# Mutating a minibinder against a peptidase C51 domain-containing protein

Target, a peptidase C51 domain-containing protein: MSTAKLPEALVEAALPEVGVTEVNSSNCGPRVDEYKAATWLNPKLGWPWCAAFVCWCVKQALTATGTKETKTFKRPRTAGAWDFENWSKAQDKSTSTKKPHRNDIQRGDIVVFKFSHIGIALSAPDAKGNVRTIEGNTDGAGSREGGAVLKKTRHVSKIRSRIRFTV

Starting minibinder: QDEDDDDDDDEDMVRAIFQNIDNFRSARRFIRKQAKSEEEAKRRIRELRRDFKAQLEELRKSYKNKEFFDRILSIMLRELENQ

The predicted pose of the binder on its target:
């Protein structure tokens, strides 16, 4: 019995974006620039955009659920994947857990990786500890500089923290 | 176990600063690769540096030890400018 709406809304914002790519390996492009516009960055500059994609997805999820920003709850606007941990600690509508136990990752979590990368969990881990994710600025090898929004499979051992909305 | 989030704060800070610097280096490489002239590259790097400073100001707000933040950042910025 779940009353939280944002975790699923986050996934629903992310799924239609699968297949978006940057133009000429530039960290730029019409849709990619929209993701970066959800951050403090100038979207016309070639900033890496994995965190920007997640910021954009959260922005969409807030709109879709009618959730308003307040003095104690502001959506993320950072383009730094690890900055999300500090952002989350400051919010009254999210929780953050470093080194999560495999049973403590769920669909709709934001997952911050041990390498400079971030994504959204589409599932809990399977029996082997593998989590399905959707990630921006990645490729078939799972690089953080790959240039696409893709579904990936990531072992829980690669995850530094998970962040979960409680509303 | 033993831990205290305050002890981790400085380590998290250093890694977050490094990650932000790594993002800047990536964007600067893109500009250098694709700018049509040296003049355009310099202009775009100035804009990038402005964005970068704004992002670091936001990051700084998340950490208690402002003096340590500023010291680590200063060291890393000097190294970045030598590249």
């Amino acid at each position: 019995m779940s009353t939280a709406k944002l975790p699923e809304a986050l996934v629903e914002a992310a799924l239609p974006e699968v297949g978006v790519t940057e133009v000429n390996s530039s960290n730029c492009g019409p849709r990619v620039d929209e993701y970066k516009a959800a951050t403090w960055l100038n979207p016309k500059l070639g900033w890496p955009w994995c965190a920007a994609f997640v910021c954009w997805c959260v922005k969409q999820a807030l709109t879709a659920t009618g959730t308003k920003e307040t003095k104690t709850f502001k959506r993320p606007r950072t383009a730094g994947a690890w900055d999300f941990e500090n952002w989350s600690k400051a919010q009254d509508k999210s929780t953050s857990t470093k080194k999560p136990h495999r049973n403590d990752i769920q669909r709709g979590d934001i997952v911050v990786f041990k390498f400079s990368h971030i994504g959204i969990a589409l599932s809990a881990p399977d029996a082997k500890g593998n989590v399905r994710t959707i990630e921006g600025n990645t490729d078939g090898a799972g690089s953080r500089e790959g240039g696409a929004v893709l579904k990936k499979t990531r072992h829980v051992s690669k995850i530094r923290s998970r962040i979960r909305f409680t509303v | 176990q033993d831990e205290d989030d305050d002890d981790d704060d400085d380590e998290d800070m250093v890694r977050a600063i490094f990650q932000n610097i790594d993002n800047f280096r990536s964007a600067r490489r893109f500009i250098r690769k694709q700018a049509k002239s040296e003049e355009e590259a310099k202009r775009r790097i100035r804009e990038l540096r402005r964005d970068f400073k704004a992002q670091l100001e936001e990051l700084r707000k998340s950490y208690k030890n402002k003096e340590f933040f500023d010291r680590i950042l200063s060291i890393m910025l000097r190294e970045l400018e030598n590249q």

All structures and effects on binding described here are computed, not measured.

## Trial 1: L48D

Binder L48, in helix 2, packs against target L45 and W47. What happens when it becomes aspartate?

The variant ranks far worse than the baseline, the best design so far, and has no reliable pose. Burying a charge against these hydrophobic side chains is probably costly. The starting design remains the baseline.

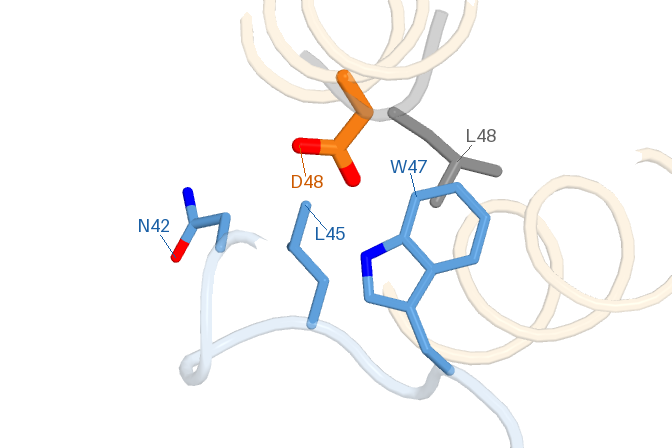
L48D beside target N42, L45 and W47, with the old side chain gray, the new one orange and target residues blue. Only one of the repeated predictions is pictured each time, with dashes for its possible hydrogen bonds; the text goes by what most predictions agree on, which may be fewer bonds.

## Trial 2: F24Y

In helix 1, binder F24 rests on target W47. Does adding a hydroxyl matter?

Predicted affinity is essentially unchanged, so F24 stays. Tyrosine also rests on W47, suggesting that either ring serves.

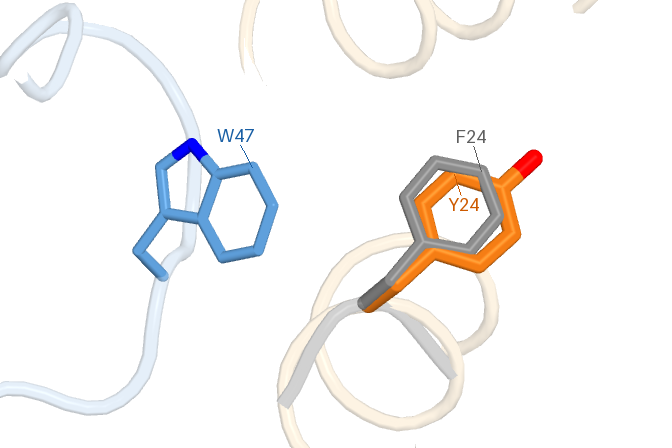
F24Y beside target W47.

## Trial 3: D8N and D51A

Binder D8 grazes target K98. Binder D51 packs against target L41, N42 and W47, hydrogen-bonding to W47 and the N42 backbone. How do asparagine at 8 and alanine at 51 fare?

The pair ranks far worse and is dropped. The model cannot place the binder confidently. D51A is the likelier cause, since alanine's side chain cannot hydrogen-bond, but neither mutation is tested alone.

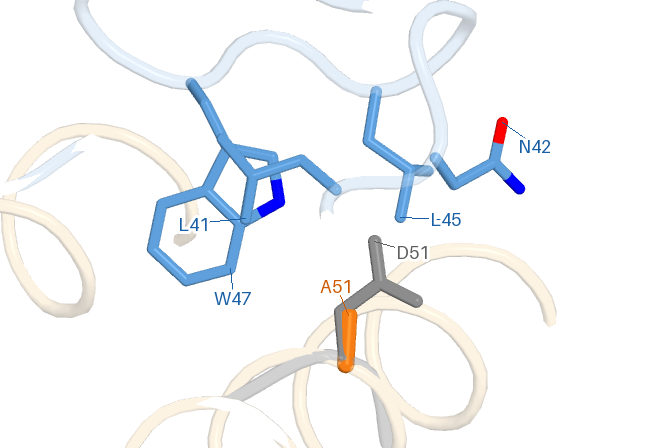
D51A, overlaid on the baseline pose, with target L41, N42, L45 and W47.

## Trial 4: A27V and K42R

Binder A27 sits against target W47, while binder K42 has no lasting target contact. What do valine and arginine do here?

The ranking hardly moves, and neither is kept. V27 touches target G46 as well as W47, and R42 finds no steady partner. The added packing may be offset by losses between binder D22 and target R144, and binder S26 and target P48.

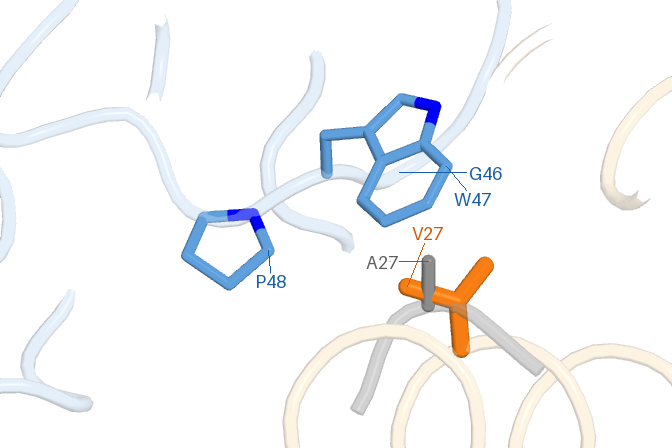
A27V with target G46, W47 and P48.

## Trial 5: E47R and L48F

Binder E47 brushes target N42 and L45, and its neighbor L48 lies on target L45 and W47. What follows from reversing the first's charge and making the second aromatic?

The variant is predicted to bind far more weakly, with no dependable pose, and is discarded. Phenylalanine may be too bulky for the leucine's place, though arginine could also be responsible.

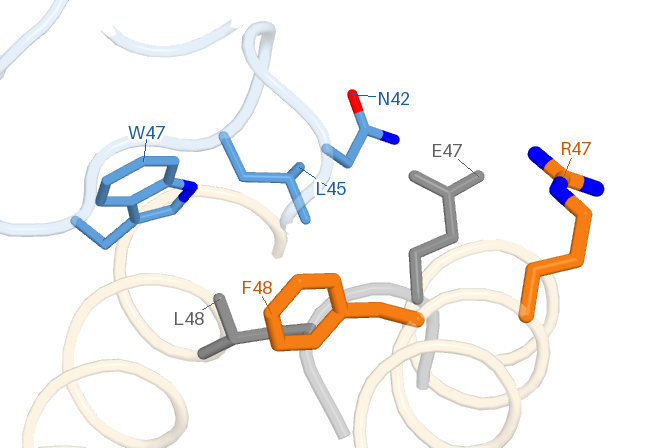
E47R and L48F with target N42, L45 and W47.

## Trial 6: A27Q

How does glutamine compare with binder A27, which packs on target W47?

It ranks far worse, so alanine stays. No convincing pose emerges. Since valine is tolerated, the site probably accepts small nonpolar groups but not a long polar one.

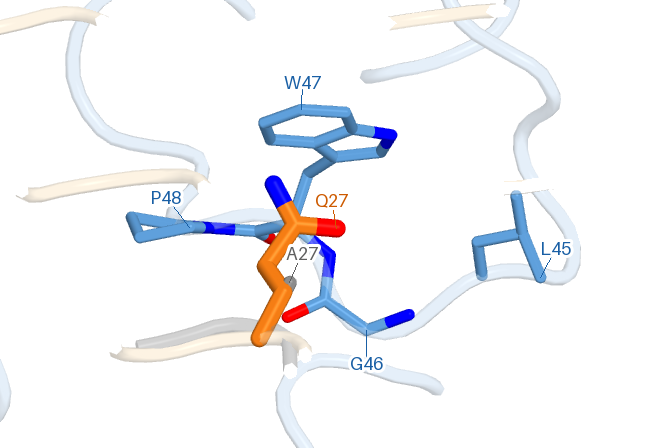
A27Q, overlaid on the baseline pose, with target L45, G46, W47 and P48.

## Trial 7: R44L and A54R

In helix 2, binder R44 only skims target K44 and L45, and binder A54 has no steady target contact. What is the effect of leucine at 44 with arginine at 54?

The pair is expected to enhance affinity and becomes the baseline. L44 packs on target L45, while binder R54 and Q55 both meet target W40, although binder Q19 loses contacts with target A81 and W82. Leucine plausibly suits a hydrophobic partner and removes a positive charge near target K44, and arginine can lie along a tryptophan ring. Either mutation, or both, may explain the gain.

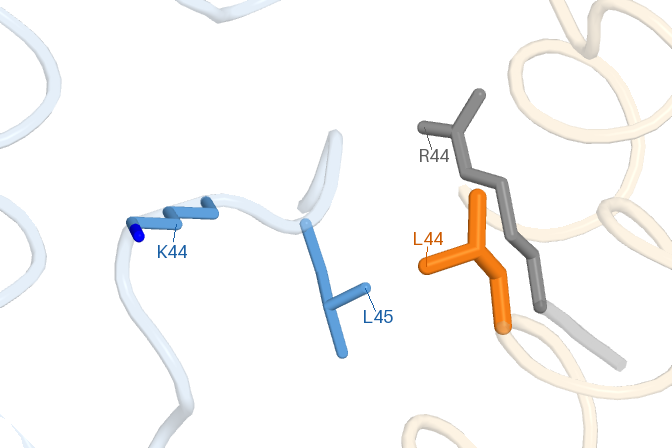
R44L beside target K44 and L45.

## Trial 8: L44F

Binder L44 now packs on target L45. How does phenylalanine do in its place?

The design ranks worse, and leucine is retained. F44 still meets L45, but binder F24 and A27 lose their packing on target W47, and binder Q19 its packing on target S116. The larger ring may nudge helix 1 away.

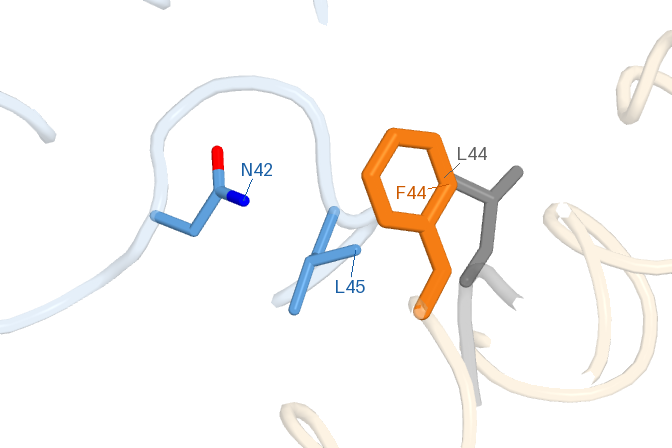
L44F with target N42 and L45.

## Trial 9: E47F and L48I

Binder E47 hydrogen-bonds to target N42 in this baseline, and binder L48 still contacts target L45 and W47. What comes of phenylalanine at 47 and isoleucine at 48?

They are expected to reduce affinity sharply and are not kept. The pose becomes uncertain. Phenylalanine cannot make the hydrogen bond, and isoleucine branches closer to the backbone than leucine, so either could be at fault.

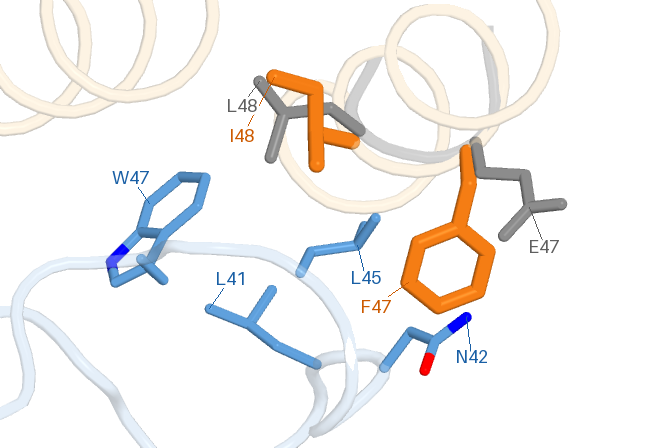
E47F and L48I, overlaid on the baseline pose, with target L41, N42, L45 and W47.

## Trial 10: D51Q

Binder D51 touches target L41 and hydrogen-bonds to the backbone of target N42. What does a longer, uncharged side chain do?

Glutamine is predicted to bind more tightly and joins the baseline. It keeps the hydrogen bond and packs on target W40, L41 and L45, probably because its reach and neutrality suit this hydrophobic loop. The pose also shifts: binder D5 gains a salt bridge to target K99, while binder D12 trades salt bridges with target K98 and R160 for packing on W82.

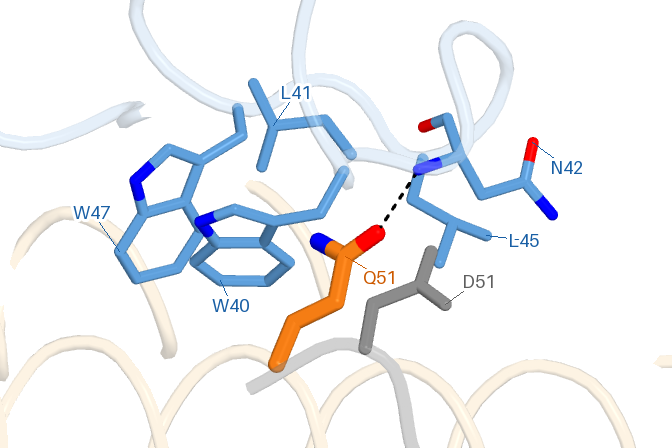
D51Q with target W40, L41, N42, L45 and W47.

## Trial 11: F24Y

In the shifted pose, binder F24 has only a glancing contact with target W47. How does tyrosine fare now?

It ranks about level, and the baseline stands. Y24 is just as marginal, so the hydroxyl apparently has little to act on.

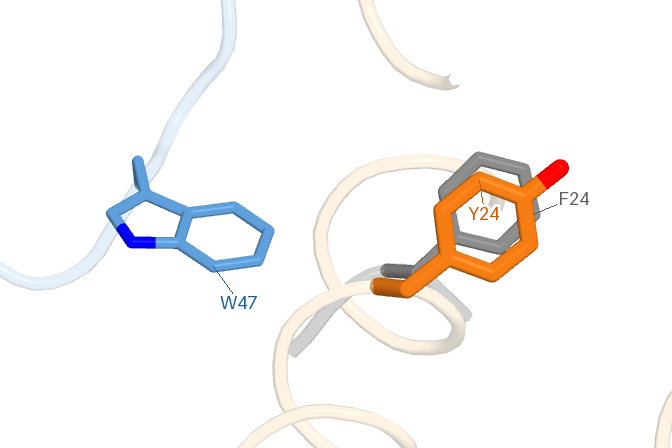
F24Y near target W47.

## Trial 12: A16Y and E47R

Binder A16, in helix 1, grazes target S116. Binder E47 hydrogen-bonds to target N42 and packs on N42 and L45. What happens with tyrosine at 16 and arginine at 47?

The combination ranks far worse and is set aside. Y16 packs on target W82 and S116, but R47 scarcely reaches N42 or L45. Binder Q55 also loses packing on target W40 and A79, and binder E58 its hydrogen bond to target T78. Tyrosine may wedge the interface open, or losing glutamate may loosen helix 2.

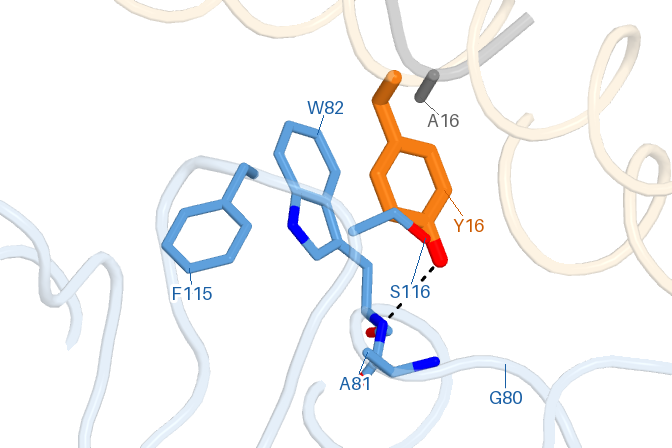
A16Y with target G80, A81, W82, F115 and S116.

## Trial 13: D5N

Near the binder's N-terminus, D5 forms a salt bridge with target K99. Does neutralizing it make a difference?

Predicted binding stays about the same, and D5 remains. N5 hardly contacts K99, which suggests that this peripheral salt bridge contributes little.

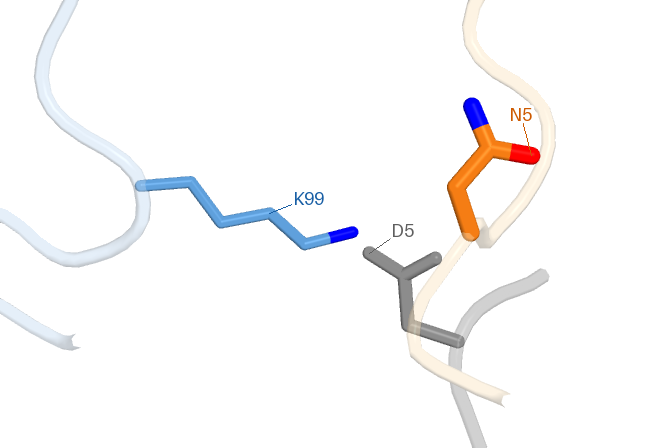
D5N beside target K99.

## Trial 14: S62I

Binder S62 packs on target W82, hydrogen-bonds to target N86 and makes a backbone hydrogen bond with target R160. How does isoleucine compare?

It is predicted to bind much more weakly, so serine stays. I62 keeps only the W82 packing. Binder Y63 gains contact with W82, but binder Q55, E58 and L59 all lose contacts. Removing the hydroxyl and adding bulk probably unseats this end of helix 2.

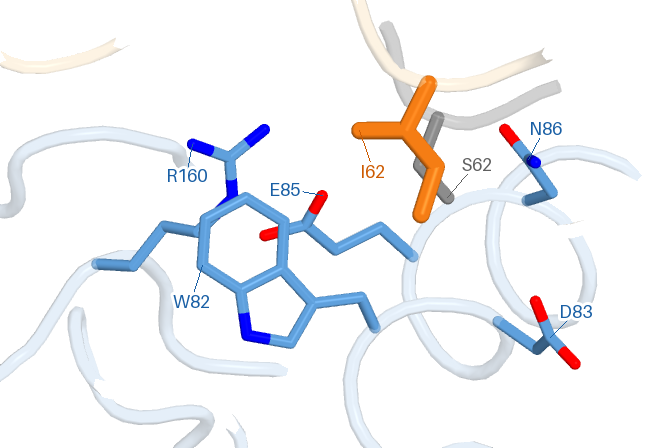
S62I with target W82, D83, E85, N86 and R160.

## Trial 15: R54E

Binder R54 lies against target W40. What does reversing its charge do?

The variant ranks far worse and is dropped. E54 still touches W40, and some contacts appear elsewhere, but hydrogen bonds from binder Q55 to target A79 and from binder E58 to target T78 disappear. Arginine may suit the tryptophan ring better, and glutamate may repel binder E58, one turn away.

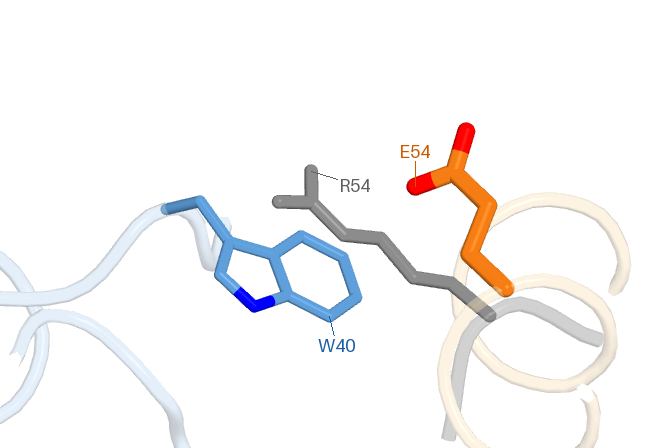
R54E beside target W40.

## Trial 16: F30Q and Q55M

Binder F30 contacts target S26 and C28. Binder Q55 packs on target W40, W47 and A79 and hydrogen-bonds to the A79 backbone. How do glutamine at 30 and methionine at 55 fare?

Together they rank better and are carried forward. Q30 touches only S26, while M55 keeps the packing without the hydrogen bond. A flexible nonpolar side chain plausibly suits the space by the tryptophans, though its effect cannot be separated from that of F30Q.

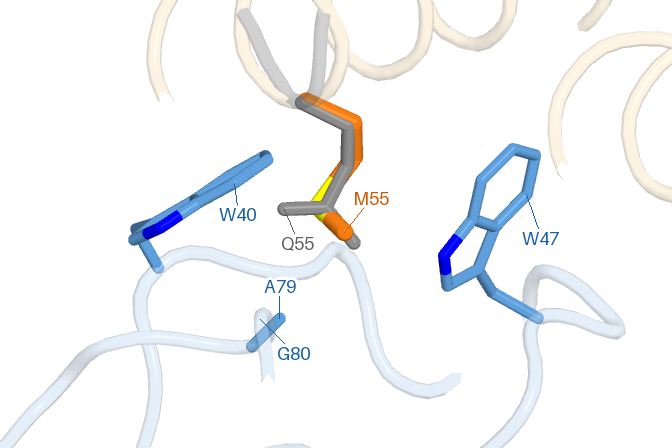
Q55M with target W40, W47, A79 and G80.

## Trial 17: L44G and E58R

Binder L44 rests on target L45. Binder E58 hydrogen-bonds to target W40 and T78 and packs on W40 and the like-charged D83. What results from glycine at 44 and arginine at 58?

A large drop in affinity is predicted, and the baseline holds. The pose shifts, G44 scarcely touches L45, and R58 keeps only packing on W40, forming no salt bridge with D83. Lost hydrogen bonds, lost packing and glycine's tendency to destabilize helices could all contribute.

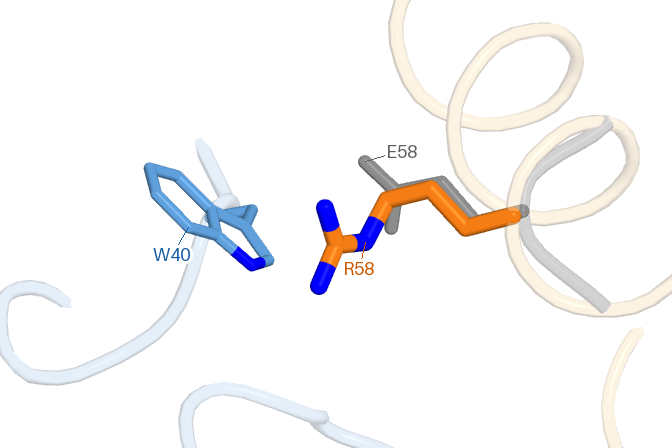
E58R beside target W40, with the old binder overlaid on the new pose.

## Trial 18: R15L and A27V

Binder R15 now has no lasting target contact, and binder A27 just brushes target G46. What do leucine and valine change?

The ranking is much the same, so neither is adopted. L15 stays unengaged, while V27 packs on target L45, G46 and W47. Binder Q51 gains a hydrogen bond to W47 but loses the one to N42, and binder L48 loses packing on L45, so gains and losses may cancel.

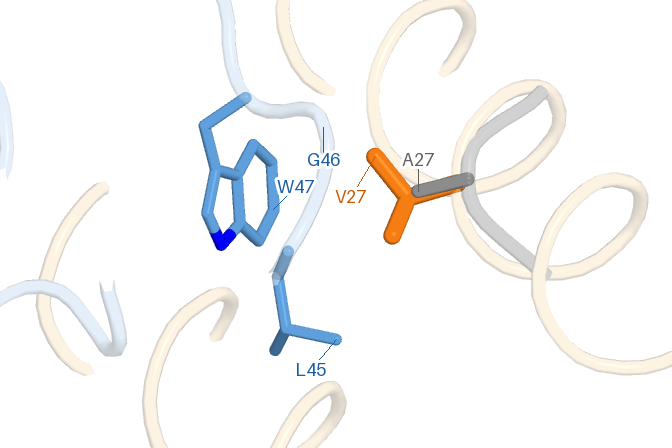
A27V with target L45, G46 and W47.

## What this target wants from a binder

The best design comes from trial 16 and carries F30Q, R44L, D51Q, A54R and Q55M. It ranks far better than the start, and its interface is predicted with confidence.

Final sequence: QDEDDDDDDDEDMVRAIFQNIDNFRSARRQIRKQAKSEEEAKRLIRELRRQFKRMLEELRKSYKNKEFFDRILSIMLRELENQ

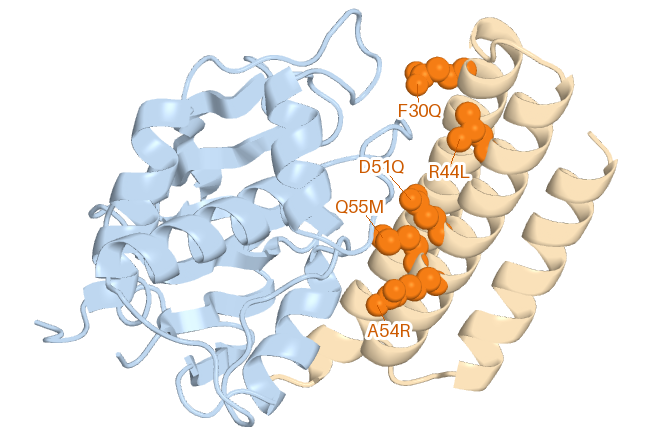
The final complex, with the target pale blue, the binder pale orange and side chains that differ from the start as orange spheres.

The predictions favor a binder whose helix 2 covers the target loop bearing W40, L41, L45 and W47. They favor leucine at binder positions 44 and 48, arginine at 54 against target W40, and methionine at 55, though that was tested only alongside F30Q. Polar side chains appear most useful where they hydrogen-bond: binder E47 and Q51 to target N42, binder E58 to target W40 and T78, and binder S62 to target N86.

In helix 1, position 27 does best with a small nonpolar side chain, while the substitutions tried at 5, 15 and 24 make little predicted difference.

The predictions argue against aspartate at 48, glutamine at 27, phenylalanine at 44, glutamate at 54 and isoleucine at 62. Replacing E47 or E58, other changes at 48, tyrosine at 16, glycine at 44 and alanine at 51 also look risky, although that evidence comes only from paired mutations.